User: A phenylalanine stands out on a helix of my target, a DUF721 domain-containing protein from Acidobacteriota. How does a 94-residue minibinder meet it?

Target: MPAALMELLRTTPLSVGKVGFAWRAVVGPAIERATSVKLEGDMLIVETTSPQWANEIRRSSATILMRLESFLGKDVVKSITVRRHHR

Starting design: SEEEEESEEERERRRERERRQAIRNLRKFRRILKRMLRELERRDGSPAGRRLIRRIRRAIREIERILENPDATAEDYNNAFDRHLFLLADILQN

Computed backbone of the complex, before any changes:
Amino acid sequence: MPAALMELLRTTPLSVGKVGFAWRAVVGPAIERATSVKLEGDMLIVETTSPQWANEIRRSSATILMRLESFLGKDVVKSITVRRHHR
Amino acid sequence: SEEEEESEEERERRRERERRQAIRNLRKFRRILKRMLRELERRDGSPAGRRLIRRIRRAIREIERILENPDATAEDYNNAFDRHLFLLADILQN
């Protein structure tokens, strides 16, 4: 990823697009396509219908948070909550 | 009332500041896209590279179109940034 794009992402206001871009960059296209994300305050809410992806995201949440910080800055995302989207 | 008028003036000034900032950000993004385009055109003749080049050119044209729109709002500029950022993420994964 070009260094200039990273600089722009760090210096622009937080947005839905930045959160989505950072999520896909961190977890990859397979997980991103199987999930939806919303940032509420400093909590990233991740929804998925896949128990396998939910478990993987929970297990990896410390690593995911660390990597999201490089895209979004310190103190933007402090926690990840995974919700199942089942009836 | 005096306070209502000052509050509305403050809101209008805030909206205009946000609009100018959104324009600056979208212009910075356009510069980045143009640099990426030049680098790809020098180095990549593959079918995937040509698809990426076409998508970047389209993004630049759409950004230029909205920057020339005198009626565009901060929301319009920010949505353009977010839309093309998402498209770029898809392109970079291929």
């Amino acid at each position: 990823m070009p260094a200039a794009l990273m600089e722009l992402l760090r210096t622009t206001p937080l947005s839905v697009g930045k959160v989505g871009f950072a999520w896909r960059a961190v977890v990859g296209p397979a997980i991103e396509r199987a999930t939806s994300v919303k940032l509420e305050g400093d909590m990233l809410i991740v929804e998925t219908t896949s128990p396998q992806w939910a478990n993987e995201i929970r297990r990896s949440s410390a690593t995911i948070l660390m990597r999201l910080e490089s895209f979004l800055g310190k103190d933007v995302v402090k926690s990840i909550t995974v919700r199942r989207h089942h009836r | 009332s005096e306070e209502e008028e000052e509050s509305e003036e403050e809101r209008e000034r805030r909206r205009e500041r946000e609009r100018r900032q959104a324009i600056r950000n979208l212009r910075k993004f356009r510069r980045i896209l143009k640099r990426m385009l030049r680098e790809l055109e020098r180095r990549d003749g593959s079918p995937a590279g040509r698809r990426l080049i076409r998508r970047i050119r389209r993004a630049i044209r759409e950004i230029e179109r909205i920057l020339e729109n005198p009626d565009a709002t901060a929301e319009d500029y920010n949505n353009a940034f977010d839309r093309h950022l998402f498209l770029l993420a898809d392109i970079l994964q291929n």

Reply: That residue, F21, lies against binder helix 3, which also reaches the target's G17 and R24. Binder helix 1 covers the target's L5 and L8. All structures and binding effects here come from computation, not experiment.

User: What does I66->V do?

Reply: It is predicted to be harmless. This helix 2 position makes no lasting contact with the target as either isoleucine or valine, and the starting design stays.

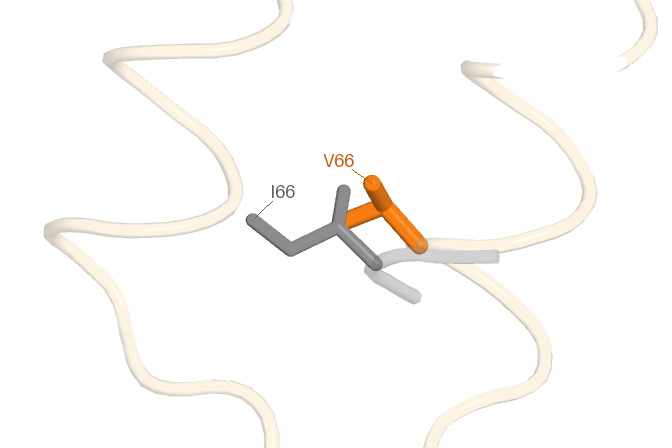
I66->V, with no target residue near enough to draw; close-ups show old side chains in gray, new ones in orange and target residues in blue. Here and below, any dashes link polar atoms that lie close in one sampled model; the discussion ignores those that don't recur across predictions.

User: And F29->W, on helix 1?

Reply: Predicted affinity is lower. The phenylalanine rests against the target's L5 and L8, while the tryptophan mutant has no reliable placement. The larger ring may not fit between the helices.

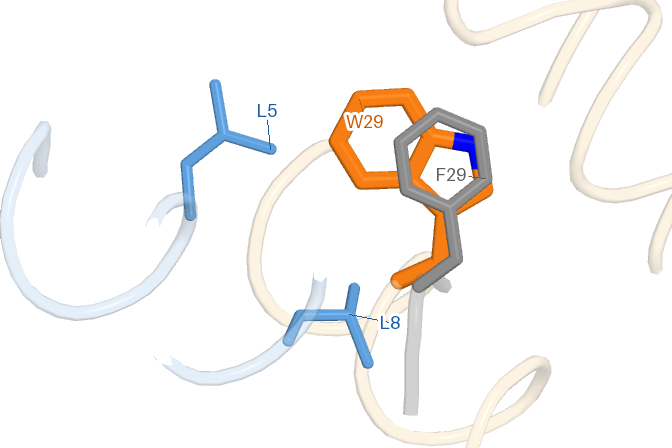
F29->W beside the target's L5 and L8.

User: What about L85->S, on helix 3?

Reply: This is predicted to be very harmful. The leucine touches the target's L9, K18 and F21, and with serine the binding mode becomes uncertain. A small polar group probably leaves that greasy patch unfilled.

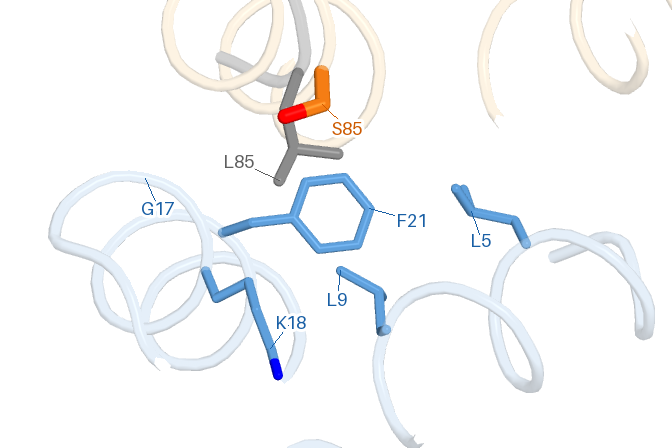
L85->S, laid onto the earlier design's pose, with the target's L5, L9, G17, K18 and F21.

User: How does R35->K + F86->P fare?

Reply: The pair is predicted to be helpful and becomes the best design so far. Binder R35 only grazed the target's A4, and F86 lay over its G17 and G20; neither replacement keeps a steady contact. Elsewhere, binder N25 gains a hydrogen bond to target T11, binder I32 trades target L5 for M1, and binder L85 trades target L9 for G17. The helices may settle differently, but neither substitution can be credited alone.

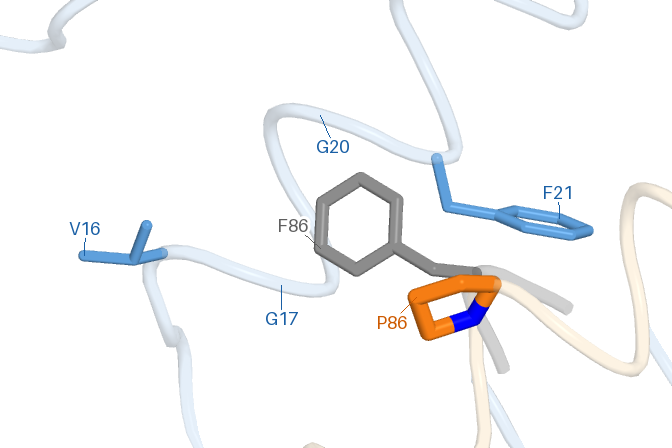
F86->P near the target's V16, G17, G20 and F21.

User: On that new background, what about A89->L + Q93->W?

Reply: Predicted affinity drops. On helix 3, the leucine keeps alanine's contacts with the target's F21 and R24 and adds A25. The tryptophan loses glutamine's hydrogen bond to target R24 and its contact with P29. That lost polar link or added bulk could be responsible.

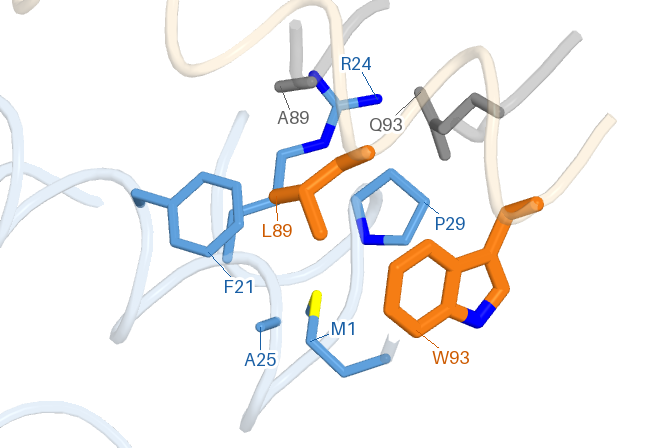
A89->L + Q93->W with the target's M1, F21, R24, A25 and P29.

User: And L92->A?

Reply: It is predicted to be harmful. This leucine near the end of helix 3 leans on the target's F21, which alanine seems too short to reach. Binder N25 also loses its hydrogen bond to target T11.

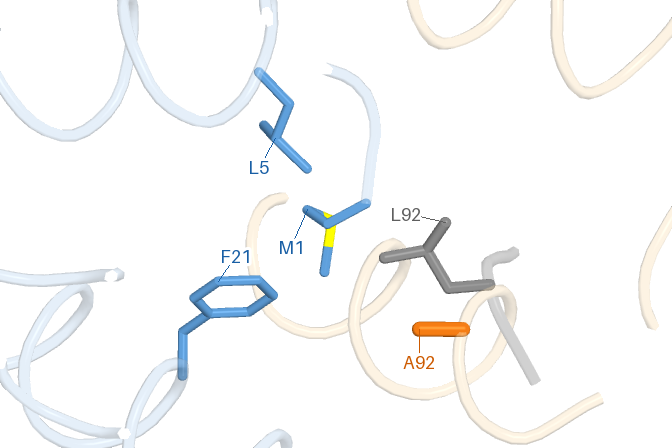
L92->A with the target's M1, L5 and F21.

User: What happens with F29->K + F81->D?

Reply: Predicted affinity is much lower, and the complex has no dependable arrangement. Both binder rings touched the target's L8, and F81, on helix 3, also met its T12. Burying charges against a leucine is probably costly, though the two effects cannot be separated.

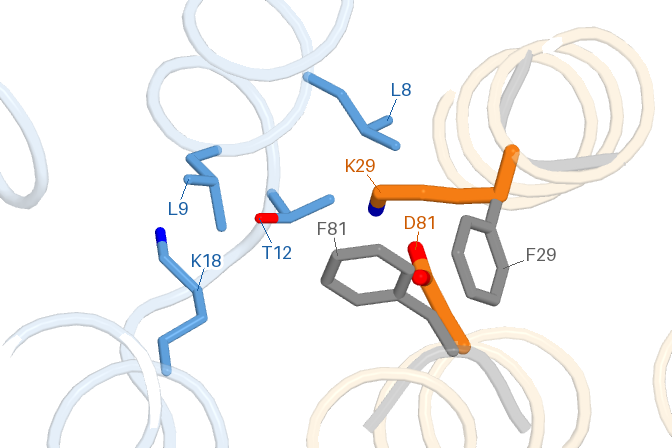
F29->K + F81->D, laid onto the earlier design's pose, with the target's L8, L9, T12 and K18.

User: How about N78->S + D90->V, both on helix 3?

Reply: Together they are predicted to be harmful. Serine gives up asparagine's contact with the target's P13. Valine merely brushes the target's R24, where aspartate formed a salt bridge. Either loss could matter.

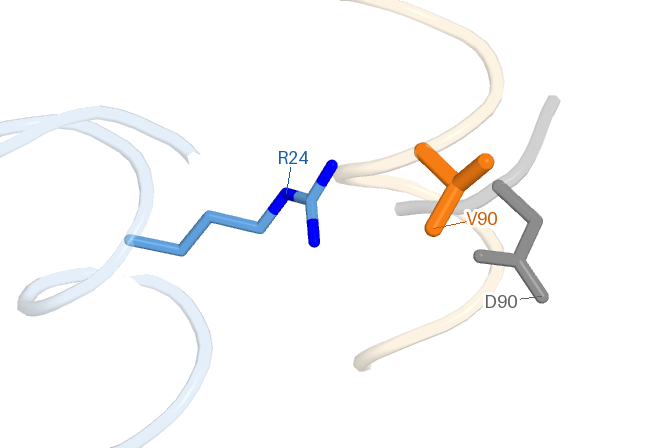
D90->V beside the target's R24.

User: And G49->I?

Reply: Predicted affinity is essentially unchanged. Neither residue engages the target from this spot on helix 2, and the substitution is not kept.

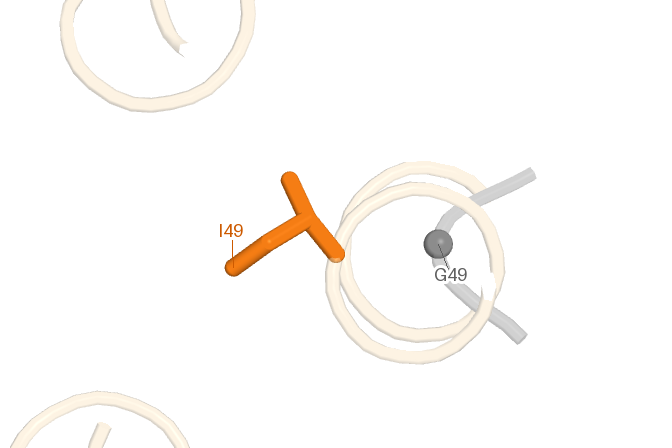
G49->I, with no target residue near enough to draw.

User: What does L88->K do?

Reply: It is predicted to be very harmful. The helix 3 leucine sits against the target's L5 and F21, and the lysine mutant cannot be placed with confidence. Those nonpolar neighbors presumably offer nothing to offset a buried charge.

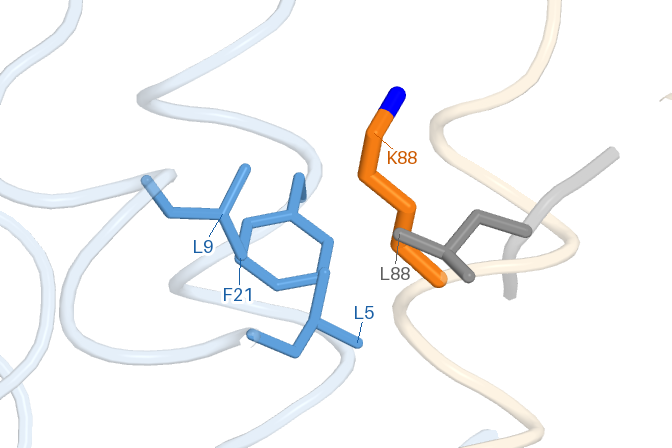
L88->K with the target's L5, L9 and F21.

User: What about N78->S by itself?

Reply: Predicted affinity is lower. The contact with the target's P13 disappears again, as does the hydrogen bond from binder N25 to target T11. This substitution could therefore explain the earlier pair's decline, leaving the cost of D90->V unknown.

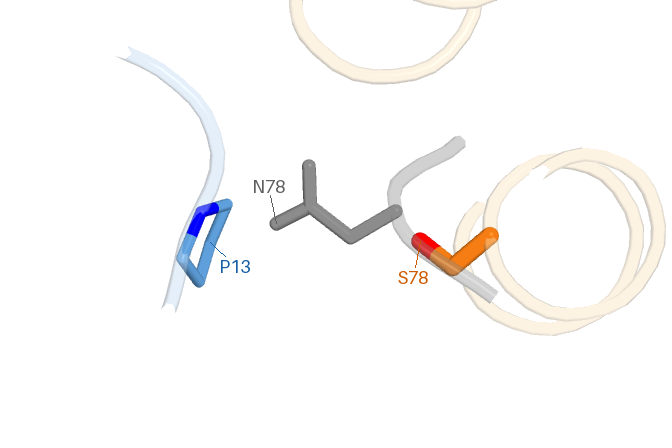
N78->S beside the target's P13.

User: And L85->R?

Reply: Predicted affinity falls sharply. In the best design so far, this leucine nestles against the target's G17, K18 and F21; arginine yields no trustworthy complex. It is long and positive, probably a poor match for a snug space beside a lysine.

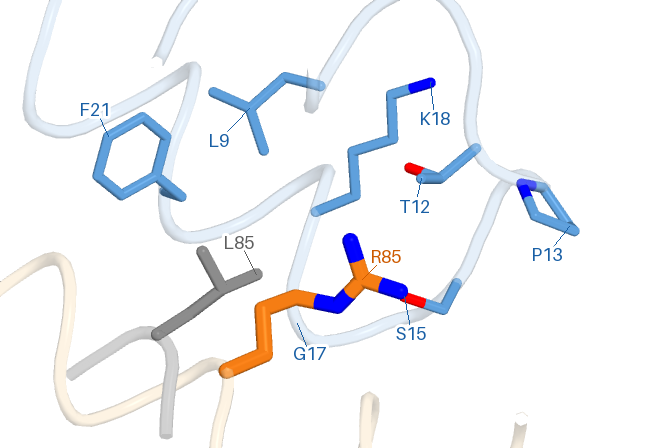
L85->R with the target's L9, T12, P13, S15, G17, K18 and F21.

User: How does N25->D fare, on helix 1?

Reply: It is predicted to be harmful. Aspartate still touches the target's L8 and T12 but loses the hydrogen bond to T11. Unlike asparagine, its side chain cannot donate a hydrogen bond, and its charge may be unwelcome beside a leucine.

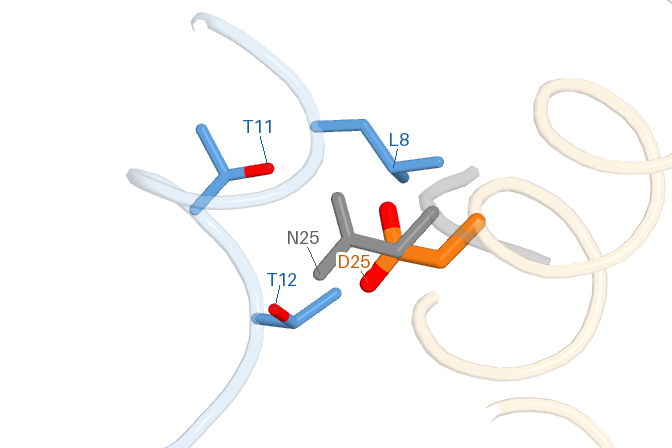
N25->D with the target's L8, T11 and T12.

User: What about L88->V?

Reply: Predicted affinity is higher, making this the best design so far. Valine keeps the target's F21, while contact with its L5 weakens. Binder L85 regains target L9, binder L92 shifts from target F21 to M1, and the hydrogen bond from binder N25 to target T11 goes. The contacts give no clear explanation, though a smaller nonpolar side chain may let the helices seat better.

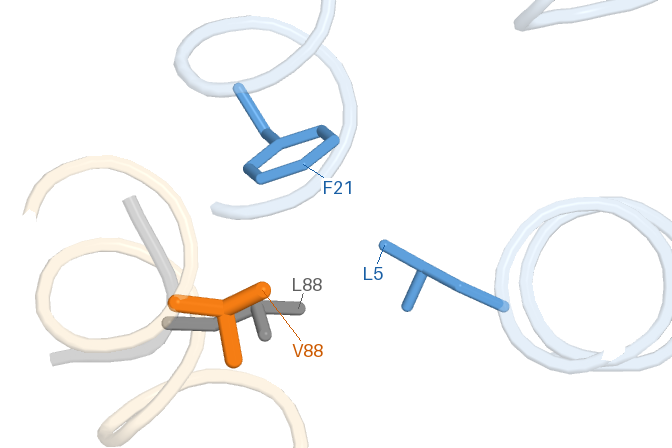
L88->V with the target's L5 and F21.

User: With V88 in place, what does Q93->E do?

Reply: It is predicted to be helpful, and this mutant is now the best design so far. Glutamate keeps glutamine's contact with the target's P29 and adds a salt bridge to its R24. That arginine now pairs with both D90 and E93 of the binder, a likely source of the gain.

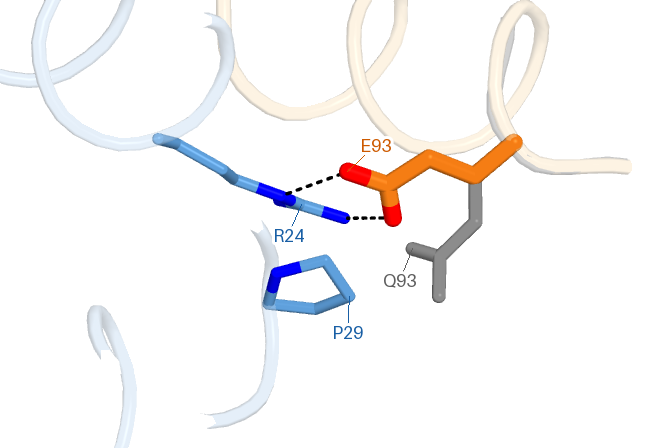
Q93->E with the target's R24 and P29.

User: And L85->Y?

Reply: This is predicted to be very harmful. Leucine's fit against the target's G17, K18 and F21 gives way to an uncertain binding mode. Taken with serine and arginine, tyrosine suggests that the position needs both moderate size and nonpolar character.

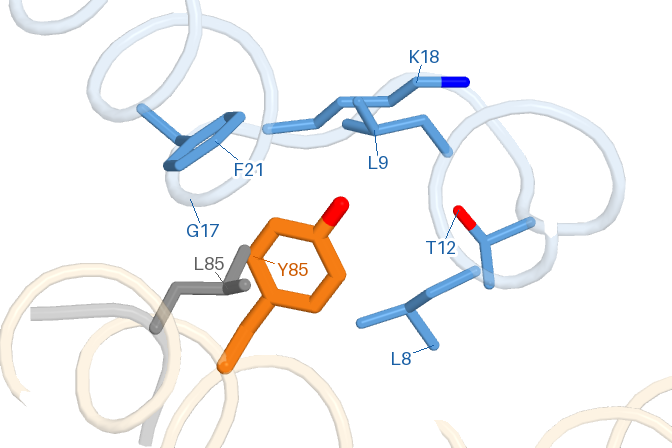
L85->Y with the target's L8, L9, T12, G17, K18 and F21.

User: What happens with N25->Q + E93->V?

Reply: Predicted affinity is far lower, with no convincing placement on the target. Valine cannot keep glutamate's salt bridge to target R24, and glutamine lengthens a side chain already touching target L8 and T12. How the damage divides between them is unclear.

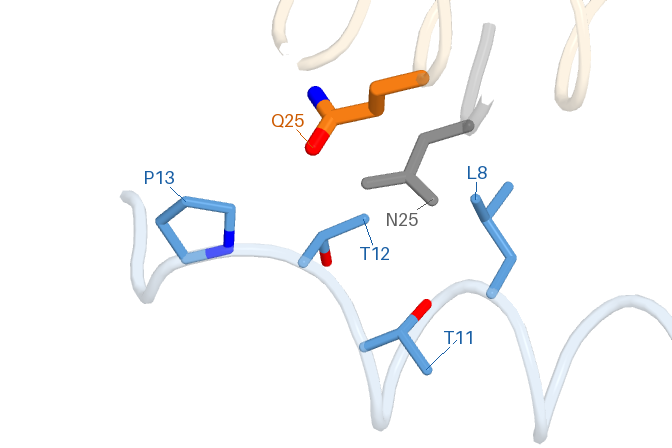
N25->Q with the target's L8, T11, T12 and P13.

User: And N25->S + E93->Q?

Reply: The combination is predicted to be harmful. Serine only skims the target's L8, T11 and T12. Glutamine retains target P29 but replaces the salt bridge to R24 with a hydrogen bond. That reverses an earlier gain, so serine's own effect is uncertain.

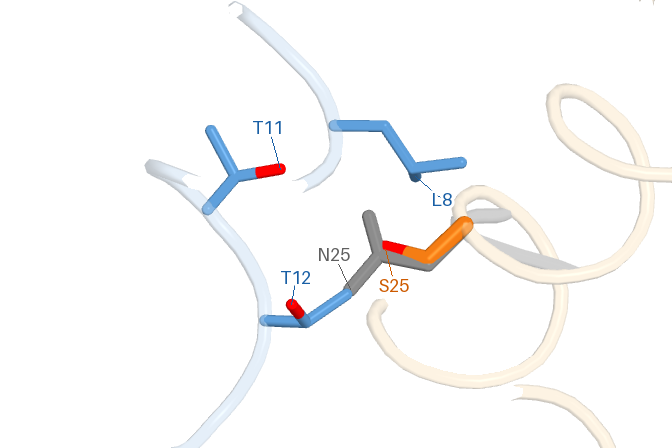
N25->S with the target's L8, T11 and T12.

User: What about F81->M?

Reply: It is predicted to be harmless. Methionine keeps the target's L8 and T12 but gives up the ring's contacts with L9 and K18, and binder D82 loses a hydrogen bond to the backbone of target K18. A flexible nonpolar chain apparently suffices, but F81 stays.

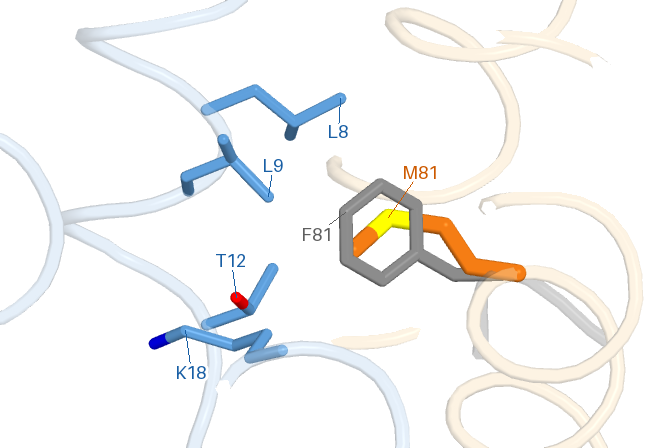
F81->M with the target's L8, L9, T12 and K18.

User: Which design comes out best overall?

Reply: The one carrying R35->K + F86->P + L88->V + Q93->E. Its predicted affinity is much higher than the starting design's, and its interface is modelled with confidence.

Final design: SEEEEESEEERERRRERERRQAIRNLRKFRRILKKMLRELERRDGSPAGRRLIRRIRRAIREIERILENPDATAEDYNNAFDRHLPLVADILEN

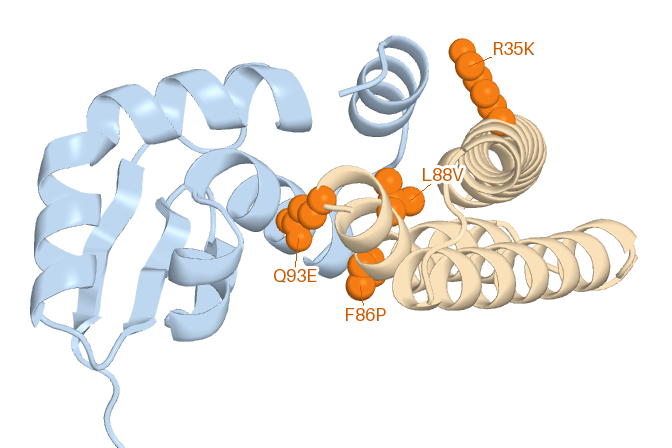
The whole final complex, with the target in pale blue, the binder in pale orange and side chains that differ from the start as orange spheres.

User: So what does this target want from a binder?

Reply: The predictions favor a closely fitted nonpolar core over the target's L5, L8, L9 and F21. On the binder, that means leucine at 85, valine in preference to leucine at 88, phenylalanine rather than tryptophan at 29, phenylalanine or methionine at 81, and leucine rather than alanine at 92.

Around that core, they favor acidic binder residues facing the target's R24, with E93 better supported than D90, and asparagines at binder positions 25 and 78, beside the target's T12 and P13. Binder D82 hydrogen-bonds to the target's S15 and nearby backbone, though no mutant tests it.

The changes to avoid are charges in the core, a tiny or bulky polar residue at binder position 85, and loss of the negative charge at 93.